# Designing a nanobody against the face of an acyl carrier protein

The target is the acyl carrier protein from a candidate division NC10 bacterium. The binder covers a surface built around the start of one helix, where Ser53, Leu54, Val56 and Met57 lie, and extends past Phe61, Glu64 and Asp65. Beside it are Met73 and Asn74, then a loop stretch through Val79 and Ser80. The surface is therefore mostly greasy, with acidic residues at one side and exposed backbone at the other. In acyl carrier proteins, the serine of the Asp-Ser-Leu motif, here Ser53, typically carries the phosphopantetheine arm.

Target sequence: MQAMKEQYSPMADGGTSYETILKDIFARLEPHAKSGRELSESTDLNRDLNLDSLAVMELMFELEDRFNISVPMNLLPEVSTIGDLAKLVQRIEARRR

The binder is a nanobody, a single antibody domain that makes contact mainly through three loops, CDR1 to CDR3. Residues in both chains are numbered sequentially, not by an antibody scheme.

Starting binder sequence: QVQLQESGGGLVQPGGSLRLSCAASGSTLSNYFVGWYRQVPGKERELVATILSDDVTRFADSARGRFTISRGNAKNTVYLQMNNLKPEDTAVYYCWSLDAAIFKNQTWGQGTQVTVSS

Predicted starting complex, target first:
């Protein structure tokens, strides 16, 4: 895990912190966690959680509703891990302002 | 590897209609998410409409109620029917696809210009 979360997460005016977004994603993905393994920001959505494109898209739709954003689907290929997804959500929310 | 080619763009007056086509080669589109994006010079591409591998469709708010997206019978073509066109719909329209199983495998077409002007 990179030690970037609180130093890296700019608290833009009215924006949501990386940690808050990350915790929301963890809660949504807990049912997919394998027994004996905790989710982390380095957890890979496909390789560790076996999410295919449709499942990732459905997760993205939930996050769009939660954070009132619209995420371009063409950016999904940039995402591998939970941390990547959280950064993407934060980036899109910041641009909305 | 799928390759995409758009067609059907052109000049149309406000209130008019156009039907865009996205033709695939190298593979069919039946196991792909397919979408239409548009871009005005100097701005980022924005989503217009998508049709997922299970044929569920989604639309940007600006397109809802005016546009429809569908797959052709040959399973290698996707259409965007655009009705009641407005000047703000003027853009280059791009076909986009994403593998339903491997979300890192995306492809873009080269784009087709749509111009809505009186």
């Amino acid at each position: 895990m990179q030690a970037m979360k609180e130093q890296y997460s700019p608290m833009a005016d009215g924006g949501t912190s990386y940690e808050t977004i990350l915790k929301d994603i963890f809660a949504r993905l807990e049912p997919h966690a394998k027994s004996g393994r905790e989710l982390s920001e380095s957890t890979d959505l496909n390789r560790d959680l076996n999410l295919d494109s449709l499942a990732v898209m459905e997760l993205m739709f939930e996050l769009e509703d939660r954070f009132n954003i619209s995420v371009p689907m063409n950016l999904l290929p940039e995402v591998s891990t939970i941390g990547d997804l959280a950064k993407l959500v934060q980036r899109i929310e910041a641009r909305r302002r | 590897q799928v390759q995409l080619q758009e067609s059907g763009g052109g000049l149309v007056q406000p209130g008019g209609s156009l039907r865009l086509s996205c033709a695939a080669s190298g593979s069919t589109l039946s196991n792909y998410f397919v979408g239409w994006y548009r871009q005005v010079p100097g701005k980022e591409r924005e989503l217009v409409a998508t049709i997922l591998s299970d044929d569920v469709t989604r639309f940007a708010d600006s397109a809802r109620g005016r546009f429809t997206i569908s797959r052709g019978n040959a399973k290698n073509t996707v259409y965007l029917q655009m009705n009641n066109l407005k000047p703000e719909d003027t853009a280059v329209y791009y076909c986009w696809s994403l593998d339903a199983a491997i979300f890192k495998n995306q492809t873009w077409g080269q784009g087709t210009q749509v111009t809505v002007s009186s």

The structures and the effects on binding described here are all computed; none has been measured. In the starting model, the binder's Phe33, Trp96 and Phe103 supply aromatic packing, while Tyr37 and Lys104 hydrogen-bond to target backbone. Each variant below is compared with the working design, the best one so far.

## 1. Leucine 98 to phenylalanine, phenylalanine 103 to isoleucine

This paired substitution in CDR3 is predicted to be harmful, so the working design stays as it is. Before the change, Leu98 only grazes the target's Pro77, while Phe103 packs against the target's Ser53 and Val56. Afterwards the model no longer settles on a reliable arrangement, so the new contacts cannot be read. Isoleucine keeps position 103 greasy, and phenylalanine adds bulk at 98. That bulk may be hard to accommodate, but the pair does not show which change matters.

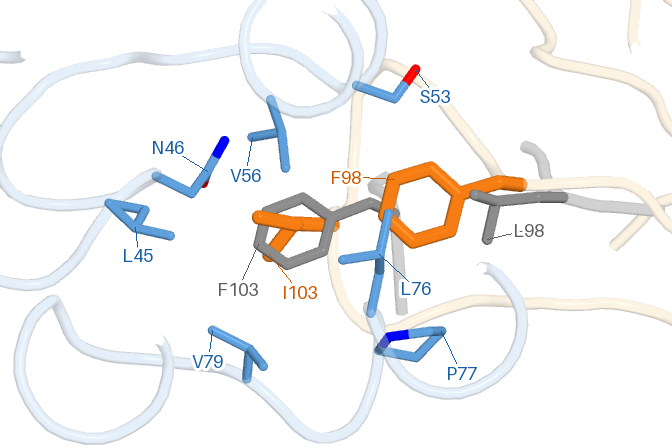
Close-up of leucine 98 to phenylalanine and phenylalanine 103 to isoleucine, with old side chains in gray, new ones in orange and target residues, including Ser53, Val56 and Pro77, in blue. Here and below, any dashes link polar atoms that lie close in one sampled model; the description keeps to bonds found in a majority of the models.

## 2. Lysine 104 to isoleucine

Predicted binding is reduced by this CDR3 substitution, and the working design is kept. The lysine side chain hydrogen-bonds to the backbone of the target's Pro77 and to Ser80, and also packs on Pro77. Isoleucine is greasy and can make neither hydrogen bond. The variant's pose is too uncertain to show what replaces them, so the contacts alone do not settle the cause.

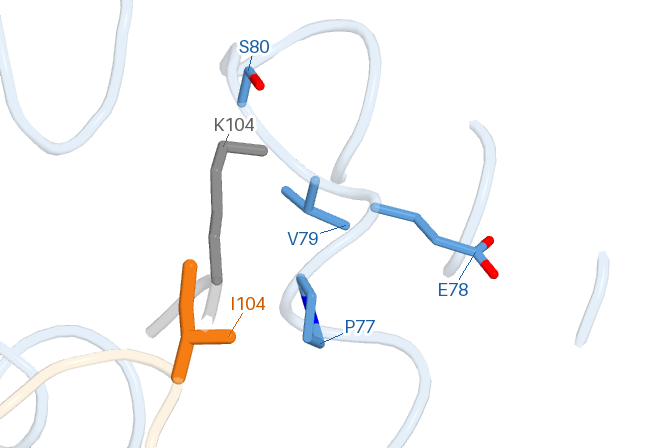
Close-up of lysine 104 to isoleucine, with the target's Pro77, Glu78, Val79 and Ser80.

## 3. Phenylalanine 33 to alanine

The alanine variant is expected to be a weaker binder and is not carried forward. Phe33 sits in CDR1, where its ring packs on the target's Ser53, Leu54 and Met57. Alanine retains only a single methyl group, and the model loses its well-defined pose. The likely reason is size: too little side chain remains to cover this greasy patch.

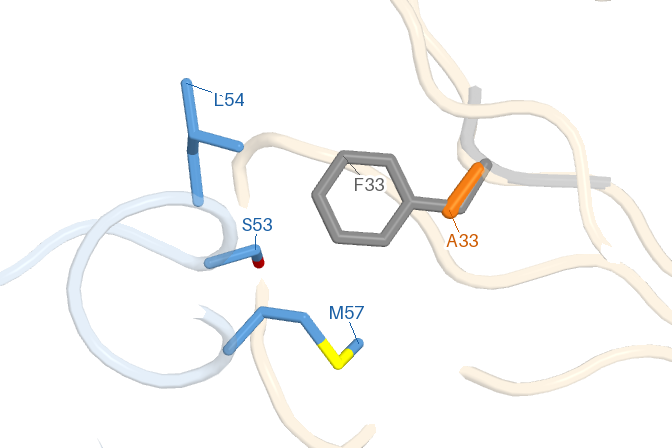
Close-up of phenylalanine 33 to alanine, laid onto the earlier design's pose, with the target's Ser53, Leu54 and Met57.

## 4. Lysine 104 to tyrosine

Predicted affinity decreases here too, leaving the working design unchanged. Position 104 again starts with lysine's hydrogen bonds to the Pro77 backbone and Ser80 of the target, plus packing on Pro77. Tyrosine can still hydrogen-bond, but it is uncharged and carries a rigid ring. That bulk may suit the site poorly, although no dependable pose emerges to confirm it.

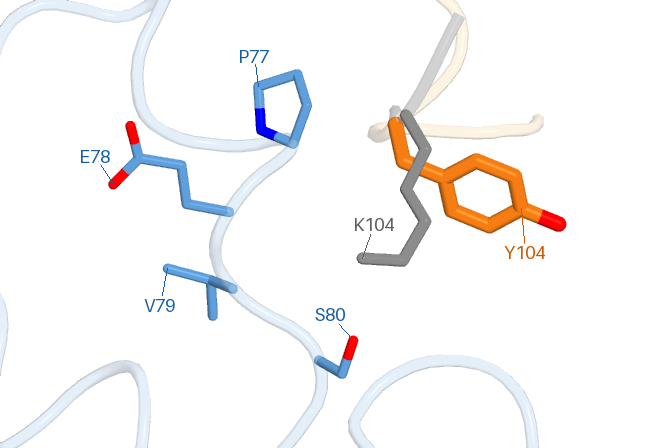
Close-up of lysine 104 to tyrosine, with the target's Pro77, Glu78, Val79 and Ser80.

## 5. Phenylalanine 33 to tyrosine, phenylalanine 103 to isoleucine

Together, these CDR1 and CDR3 substitutions are predicted to be harmful, and neither is kept. In the working design, Phe33 covers the target's Ser53, Leu54 and Met57, while Phe103 packs on Ser53 and Val56. The variant has no trustworthy pose. Tyrosine retains the ring at 33 but brings a polar hydroxyl toward a largely greasy patch, which may be unwelcome. Isoleucine 103 has now appeared twice, each time with a partner, so its own effect remains unknown.

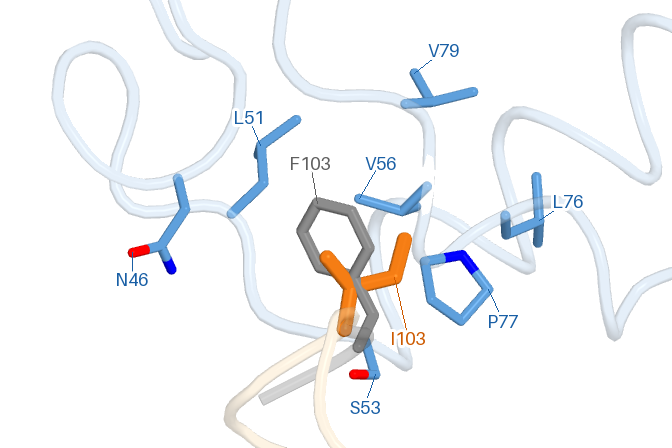
Close-up of phenylalanine 103 to isoleucine, one of the two substitutions, with target residues including Asn46, Ser53, Val56 and Leu76.

## 6. Lysine 104 to valine

Predicted binding is essentially unchanged, and the working design keeps its lysine. Valine gives up lysine's hydrogen bonds to the target's Pro77 backbone and Ser80, and merely brushes Pro77. Losing those contacts therefore carries no clear predicted cost in this variant. Valine is the smallest of the three replacements tried at 104, so compactness may be what makes it tolerable where isoleucine and tyrosine are not.

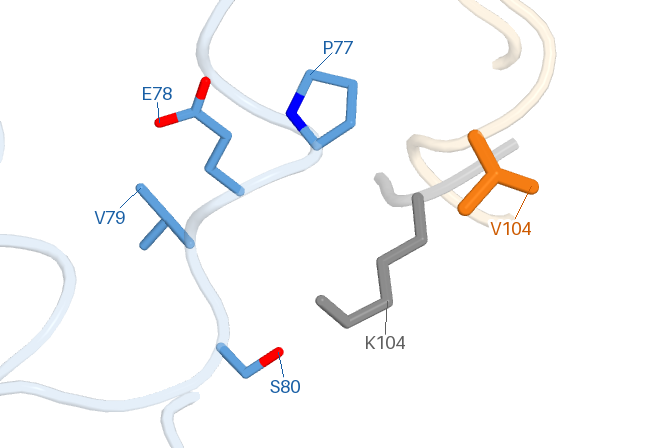
Close-up of lysine 104 to valine, with the target's Pro77, Glu78, Val79 and Ser80.

## 7. Arginine 58 to tryptophan

This CDR2 variant is expected to be a weaker binder, so arginine remains in the working design. Arg58 packs on the target's Phe61, close to the acidic Glu64. Tryptophan could in principle stack on a phenylalanine, yet the model does not hold a confident arrangement. Its sheer size may be difficult to fit at this edge of the interface.

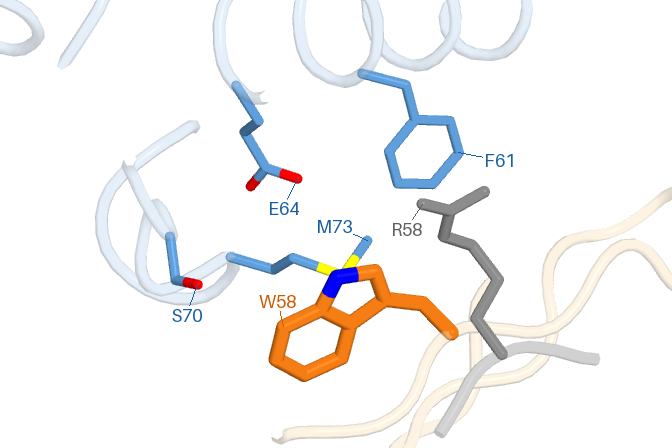
Close-up of arginine 58 to tryptophan, with the target's Phe61, Glu64, Ser70 and Met73.

## 8. Phenylalanine 33 to methionine

Methionine at 33 is predicted to be harmful, and the phenylalanine stays. The old ring packs on the target's Ser53, Leu54 and Met57; the replacement leaves no reliable pose from which to read contacts. Methionine is greasy and reasonably large, so hydrophobicity alone does not seem to be enough. The flat, rigid ring probably contributes something that a flexible chain cannot.

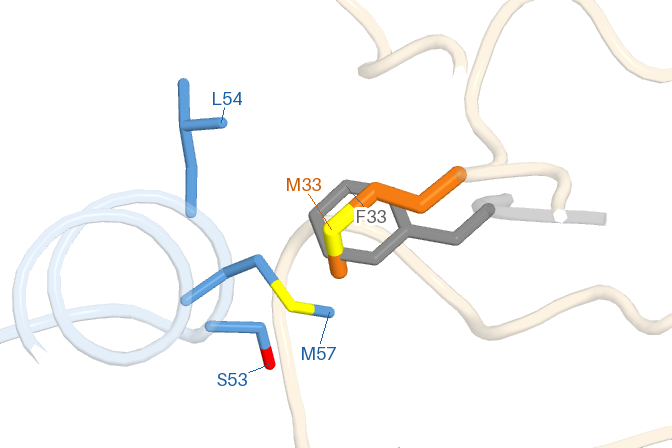
Close-up of phenylalanine 33 to methionine, with the target's Ser53, Leu54 and Met57.

## 9. Arginine 58 to tyrosine

The substitution appears harmless: predicted affinity holds steady, and the working design retains Arg58. Tyrosine keeps the packing on the target's Phe61 and adds Met73. Elsewhere, the binder's Phe103 gains contact with the target's Asn46, while Lys104 no longer packs on Pro77. These gains and losses may roughly offset one another. Tyrosine is also smaller than tryptophan, which could explain why it is better tolerated here.

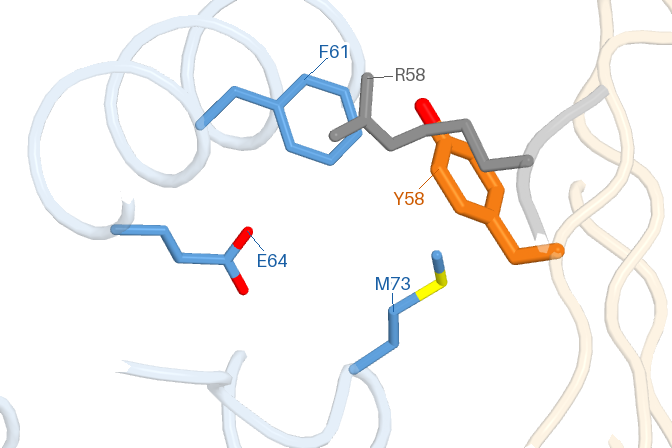
Close-up of arginine 58 to tyrosine, with the target's Phe61, Glu64 and Met73.

## 10. Phenylalanine 103 to leucine

Predicted binding is improved, and this variant becomes the working design. Leucine 103, in CDR3, packs on the same target residues as the phenylalanine did, Ser53 and Val56. In addition, the binder's Phe33 now reaches the target's Met73. A smaller greasy side chain probably preserves the local contact while letting its neighbors settle slightly differently.

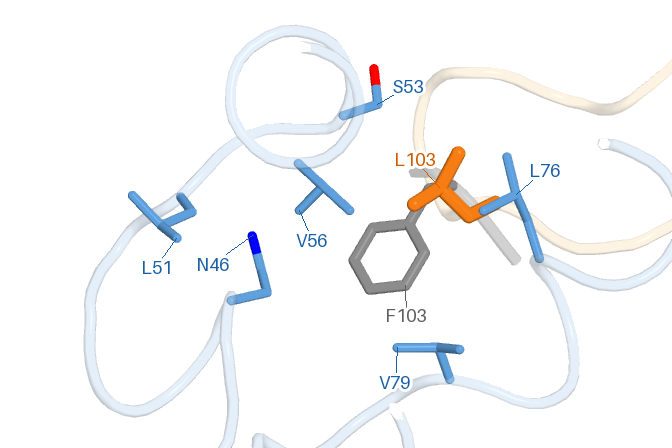
Close-up of phenylalanine 103 to leucine, with target residues including Asn46, Ser53, Val56 and Leu76.

## 11. Aspartate 55 to glycine, leucine 103 to phenylalanine

This pair is predicted to be harmful, and the working design keeps both Asp55 and Leu103. Position 55, in CDR2, has no steady target contact before or after. Phe103 still packs on the target's Ser53 and Val56, but the binder's Phe33 loses Met73 and its Leu98 loses Pro77. The outcome agrees with the preference for leucine at 103 seen in the previous variant. Glycine 55 could also contribute by loosening the loop, and the pair cannot separate the two.

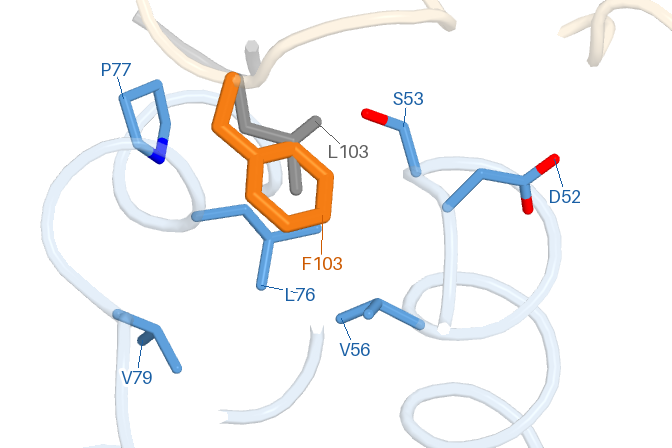
Close-up of leucine 103 to phenylalanine, one of the two substitutions, with target residues including Ser53, Val56, Leu76 and Pro77.

## 12. Phenylalanine 33 to leucine

Predicted affinity decreases sharply, so Phe33 is retained. In the current working design its ring packs on the target's Ser53, Leu54, Met57 and Met73. With leucine, the model offers no dependable pose. Leucine is hydrophobic but lacks an aromatic ring, which fits the earlier inference from methionine that greasiness by itself does not meet the need at 33.

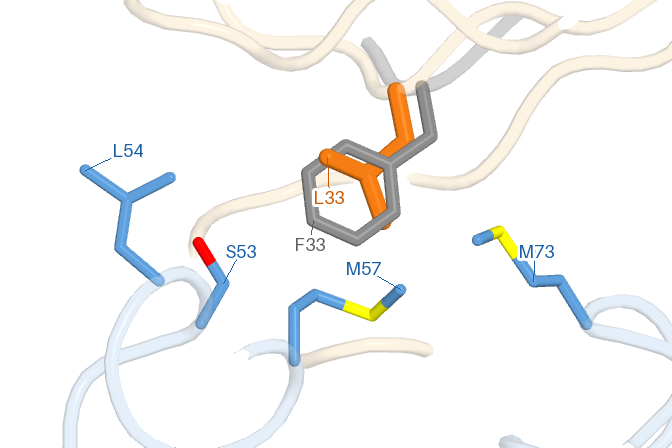
Close-up of phenylalanine 33 to leucine, with the target's Ser53, Leu54, Met57 and Met73.

## 13. Tryptophan 96 to serine

The CDR3 variant is expected to be a much weaker binder and is set aside. Trp96 packs on the target's Met73 and Asn74, whereas serine just grazes Met73. The binder's Tyr37 also loses its hydrogen bonds and packing at Asn74, shifting to Pro72. Arg58 gains a salt bridge with the target's Asp65, but the binder's Asp54 comes near the target's Glu58, which has the same charge. Losing a large aromatic surface is the most probable cause.

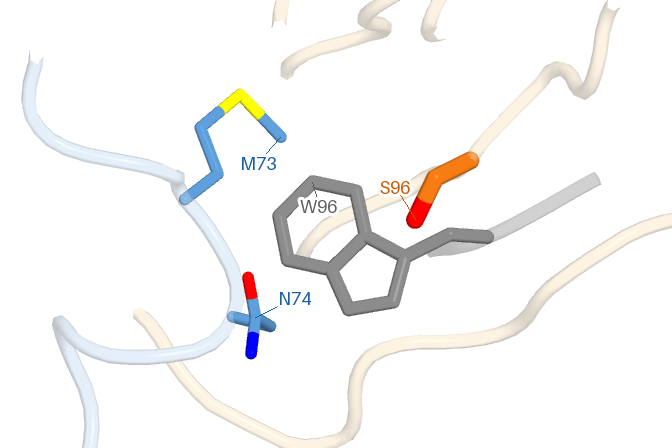
Close-up of tryptophan 96 to serine, with the target's Met73 and Asn74.

## 14. Serine 53 to threonine, valine 56 to threonine

This pair of CDR2 substitutions is predicted to be helpful, and both enter the working design. The binder's residue 53 lightly touches the target's Leu54 before and after, and its residue 56 has no steady target contact in either case. The contacts therefore do not explain the gain, nor can it be assigned to one threonine rather than the other.

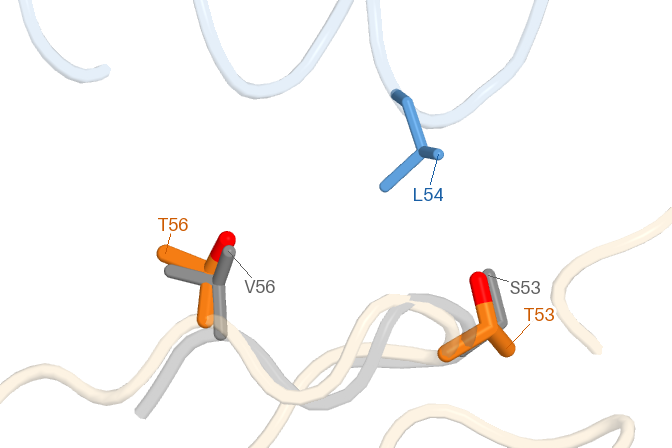
Close-up of serine 53 to threonine and valine 56 to threonine in the binder, with the target's Leu54.

## 15. Phenylalanine 33 to proline, leucine 52 to valine

Predicted binding is greatly reduced, and neither change is adopted. Phe33 packs on the target's Ser53, Leu54, Met57 and Met73; Leu52, in CDR2, covers Leu54, Met57 and Phe61. The altered complex has no reliable pose. Proline removes the aromatic ring and stiffens the chain, while valine is shorter than leucine. Either could do damage, and their shares cannot be told apart.

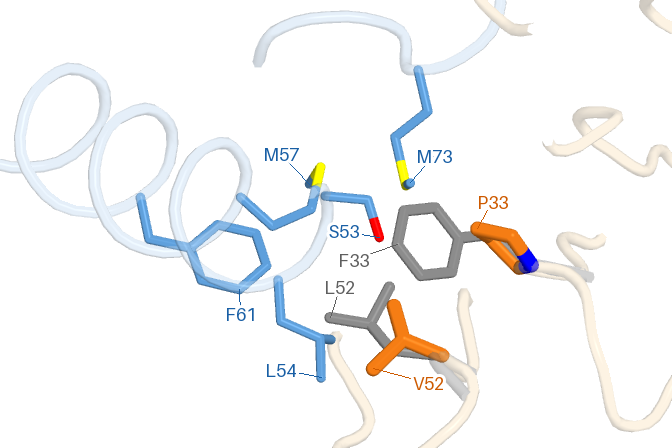
Close-up of leucine 52 to valine and phenylalanine 33 to proline, laid onto the earlier design's pose, with target residues including Leu54, Met57 and Phe61.

## 16. Leucine 52 to threonine

On its own, this substitution is predicted to be severely harmful, and leucine stays. Leu52 packs on the target's Leu54, Met57 and Phe61, but threonine holds on to Phe61 alone. A shorter, partly polar side chain is probably a poor match for this greasy cluster.

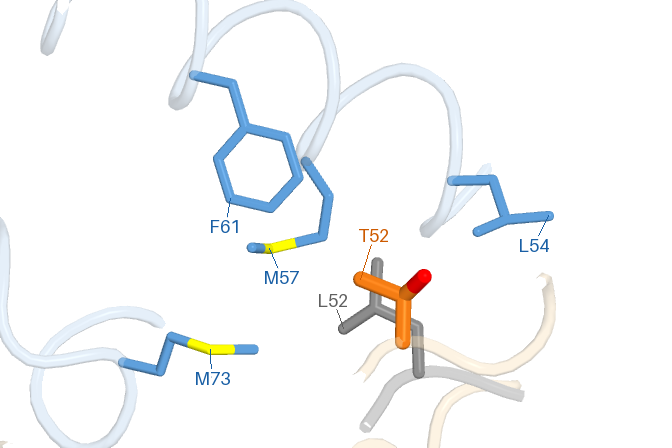
Close-up of leucine 52 to threonine, with the target's Leu54, Met57, Phe61 and Met73.

## 17. Threonine 53 to asparagine, glutamine 106 to aspartate

The double variant is expected to be a weaker binder, so the working design is unaltered. Asparagine 53 touches the target's Leu54 as faintly as threonine did. At CDR3 position 106, the glutamine side chain hydrogen-bonds to the backbone of the target's Asn74 and packs on that residue; aspartate only skims Asn74 and Pro77. The shorter, charged side chain is a plausible culprit, though asparagine 53 may share the blame.

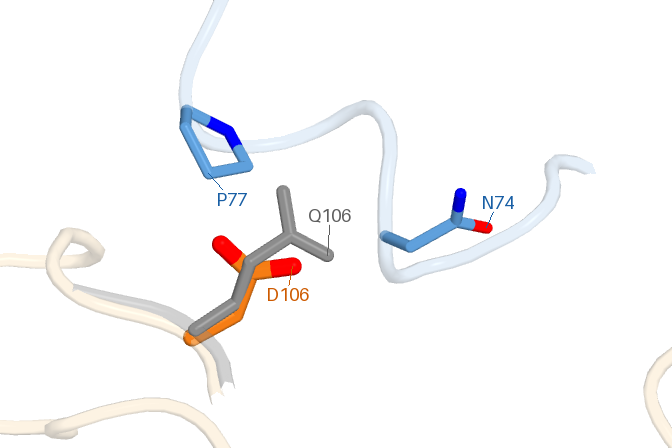
Close-up of glutamine 106 to aspartate, one of the two substitutions, with the target's Asn74 and Pro77.

## 18. Isoleucine 102 to threonine

Predicted affinity increases, and threonine 102 joins the working design. This CDR3 residue has no steady target contact either before or after. Instead, the binder's Leu47 gains packing on the target's Met73, and Lys104 gains a hydrogen bond to Ser80. Any benefit is thus probably indirect, and the contacts do not show how the substitution produces it.

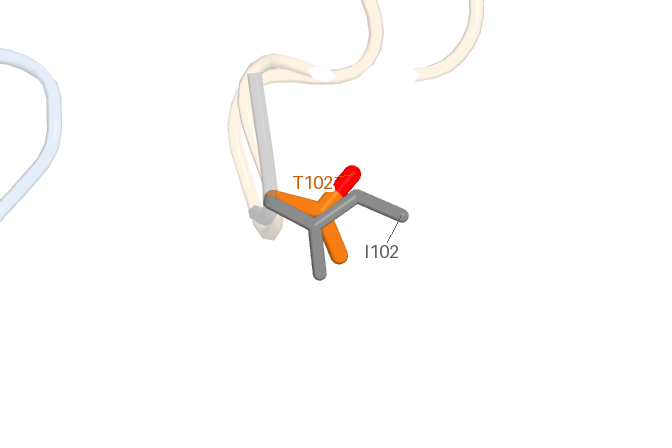
Close-up of isoleucine 102 to threonine, with no target residue close enough to be drawn.

## The final design

The last working design is the overall best, and is predicted to bind far more strongly than the starting binder. It carries four substitutions: serine 53, valine 56 and isoleucine 102 to threonine, and phenylalanine 103 to leucine.

Final binder sequence: QVQLQESGGGLVQPGGSLRLSCAASGSTLSNYFVGWYRQVPGKERELVATILTDDTTRFADSARGRFTISRGNAKNTVYLQMNNLKPEDTAVYYCWSLDAATLKNQTWGQGTQVTVSS

Its modelled interface is well defined. Arg58 now forms salt bridges with the target's Glu64 and Asp65 while still packing on Phe61.

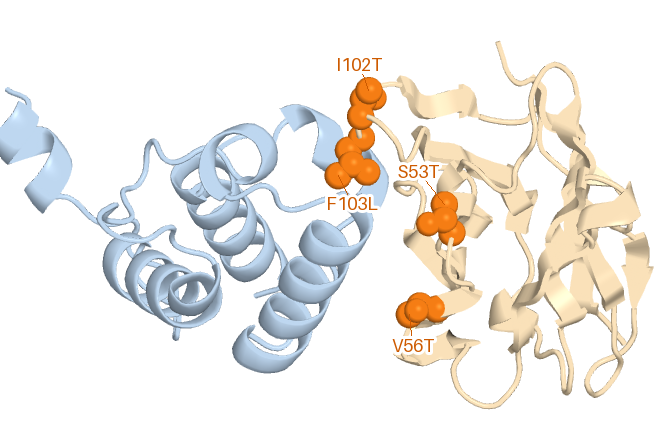
The whole final complex, with the target in pale blue, the binder in pale orange and the side chains that differ from the start as orange spheres.

## What this target wants from a binder

The predictions favor a greasy center. Position 33 wants phenylalanine: alanine, methionine and leucine each do worse alone, while tyrosine and proline fail only in pairs and are less clearly judged. Position 52 favors leucine against the target's Leu54, Met57 and Phe61, and threonine there is strongly disfavored. Position 96 calls for a large aromatic side chain over Met73 and Asn74; serine is a poor substitute. At 103, leucine is preferred to phenylalanine, while isoleucine remains unresolved because it was always paired.

Around this center, the demands are more varied. Arginine or tyrosine is acceptable at 58, but tryptophan is not favored. Lysine suits 104, where valine is tolerated and isoleucine and tyrosine are disfavored, so its hydrogen bonds do not look indispensable. Glutamine at 106 appears preferable to aspartate, with the caveat that a second change accompanied that test. Tyr37 and Ala100 also make hydrogen bonds in the final model, but neither was varied.

Positions with little or no target contact still deserve attention. Threonine at 102 is predicted to help, as are threonines at 53 and 56 together, for reasons the contacts leave open. Above all, the predictions advise against shrinking the greasy side chains at 33, 52 and 96, or making them polar.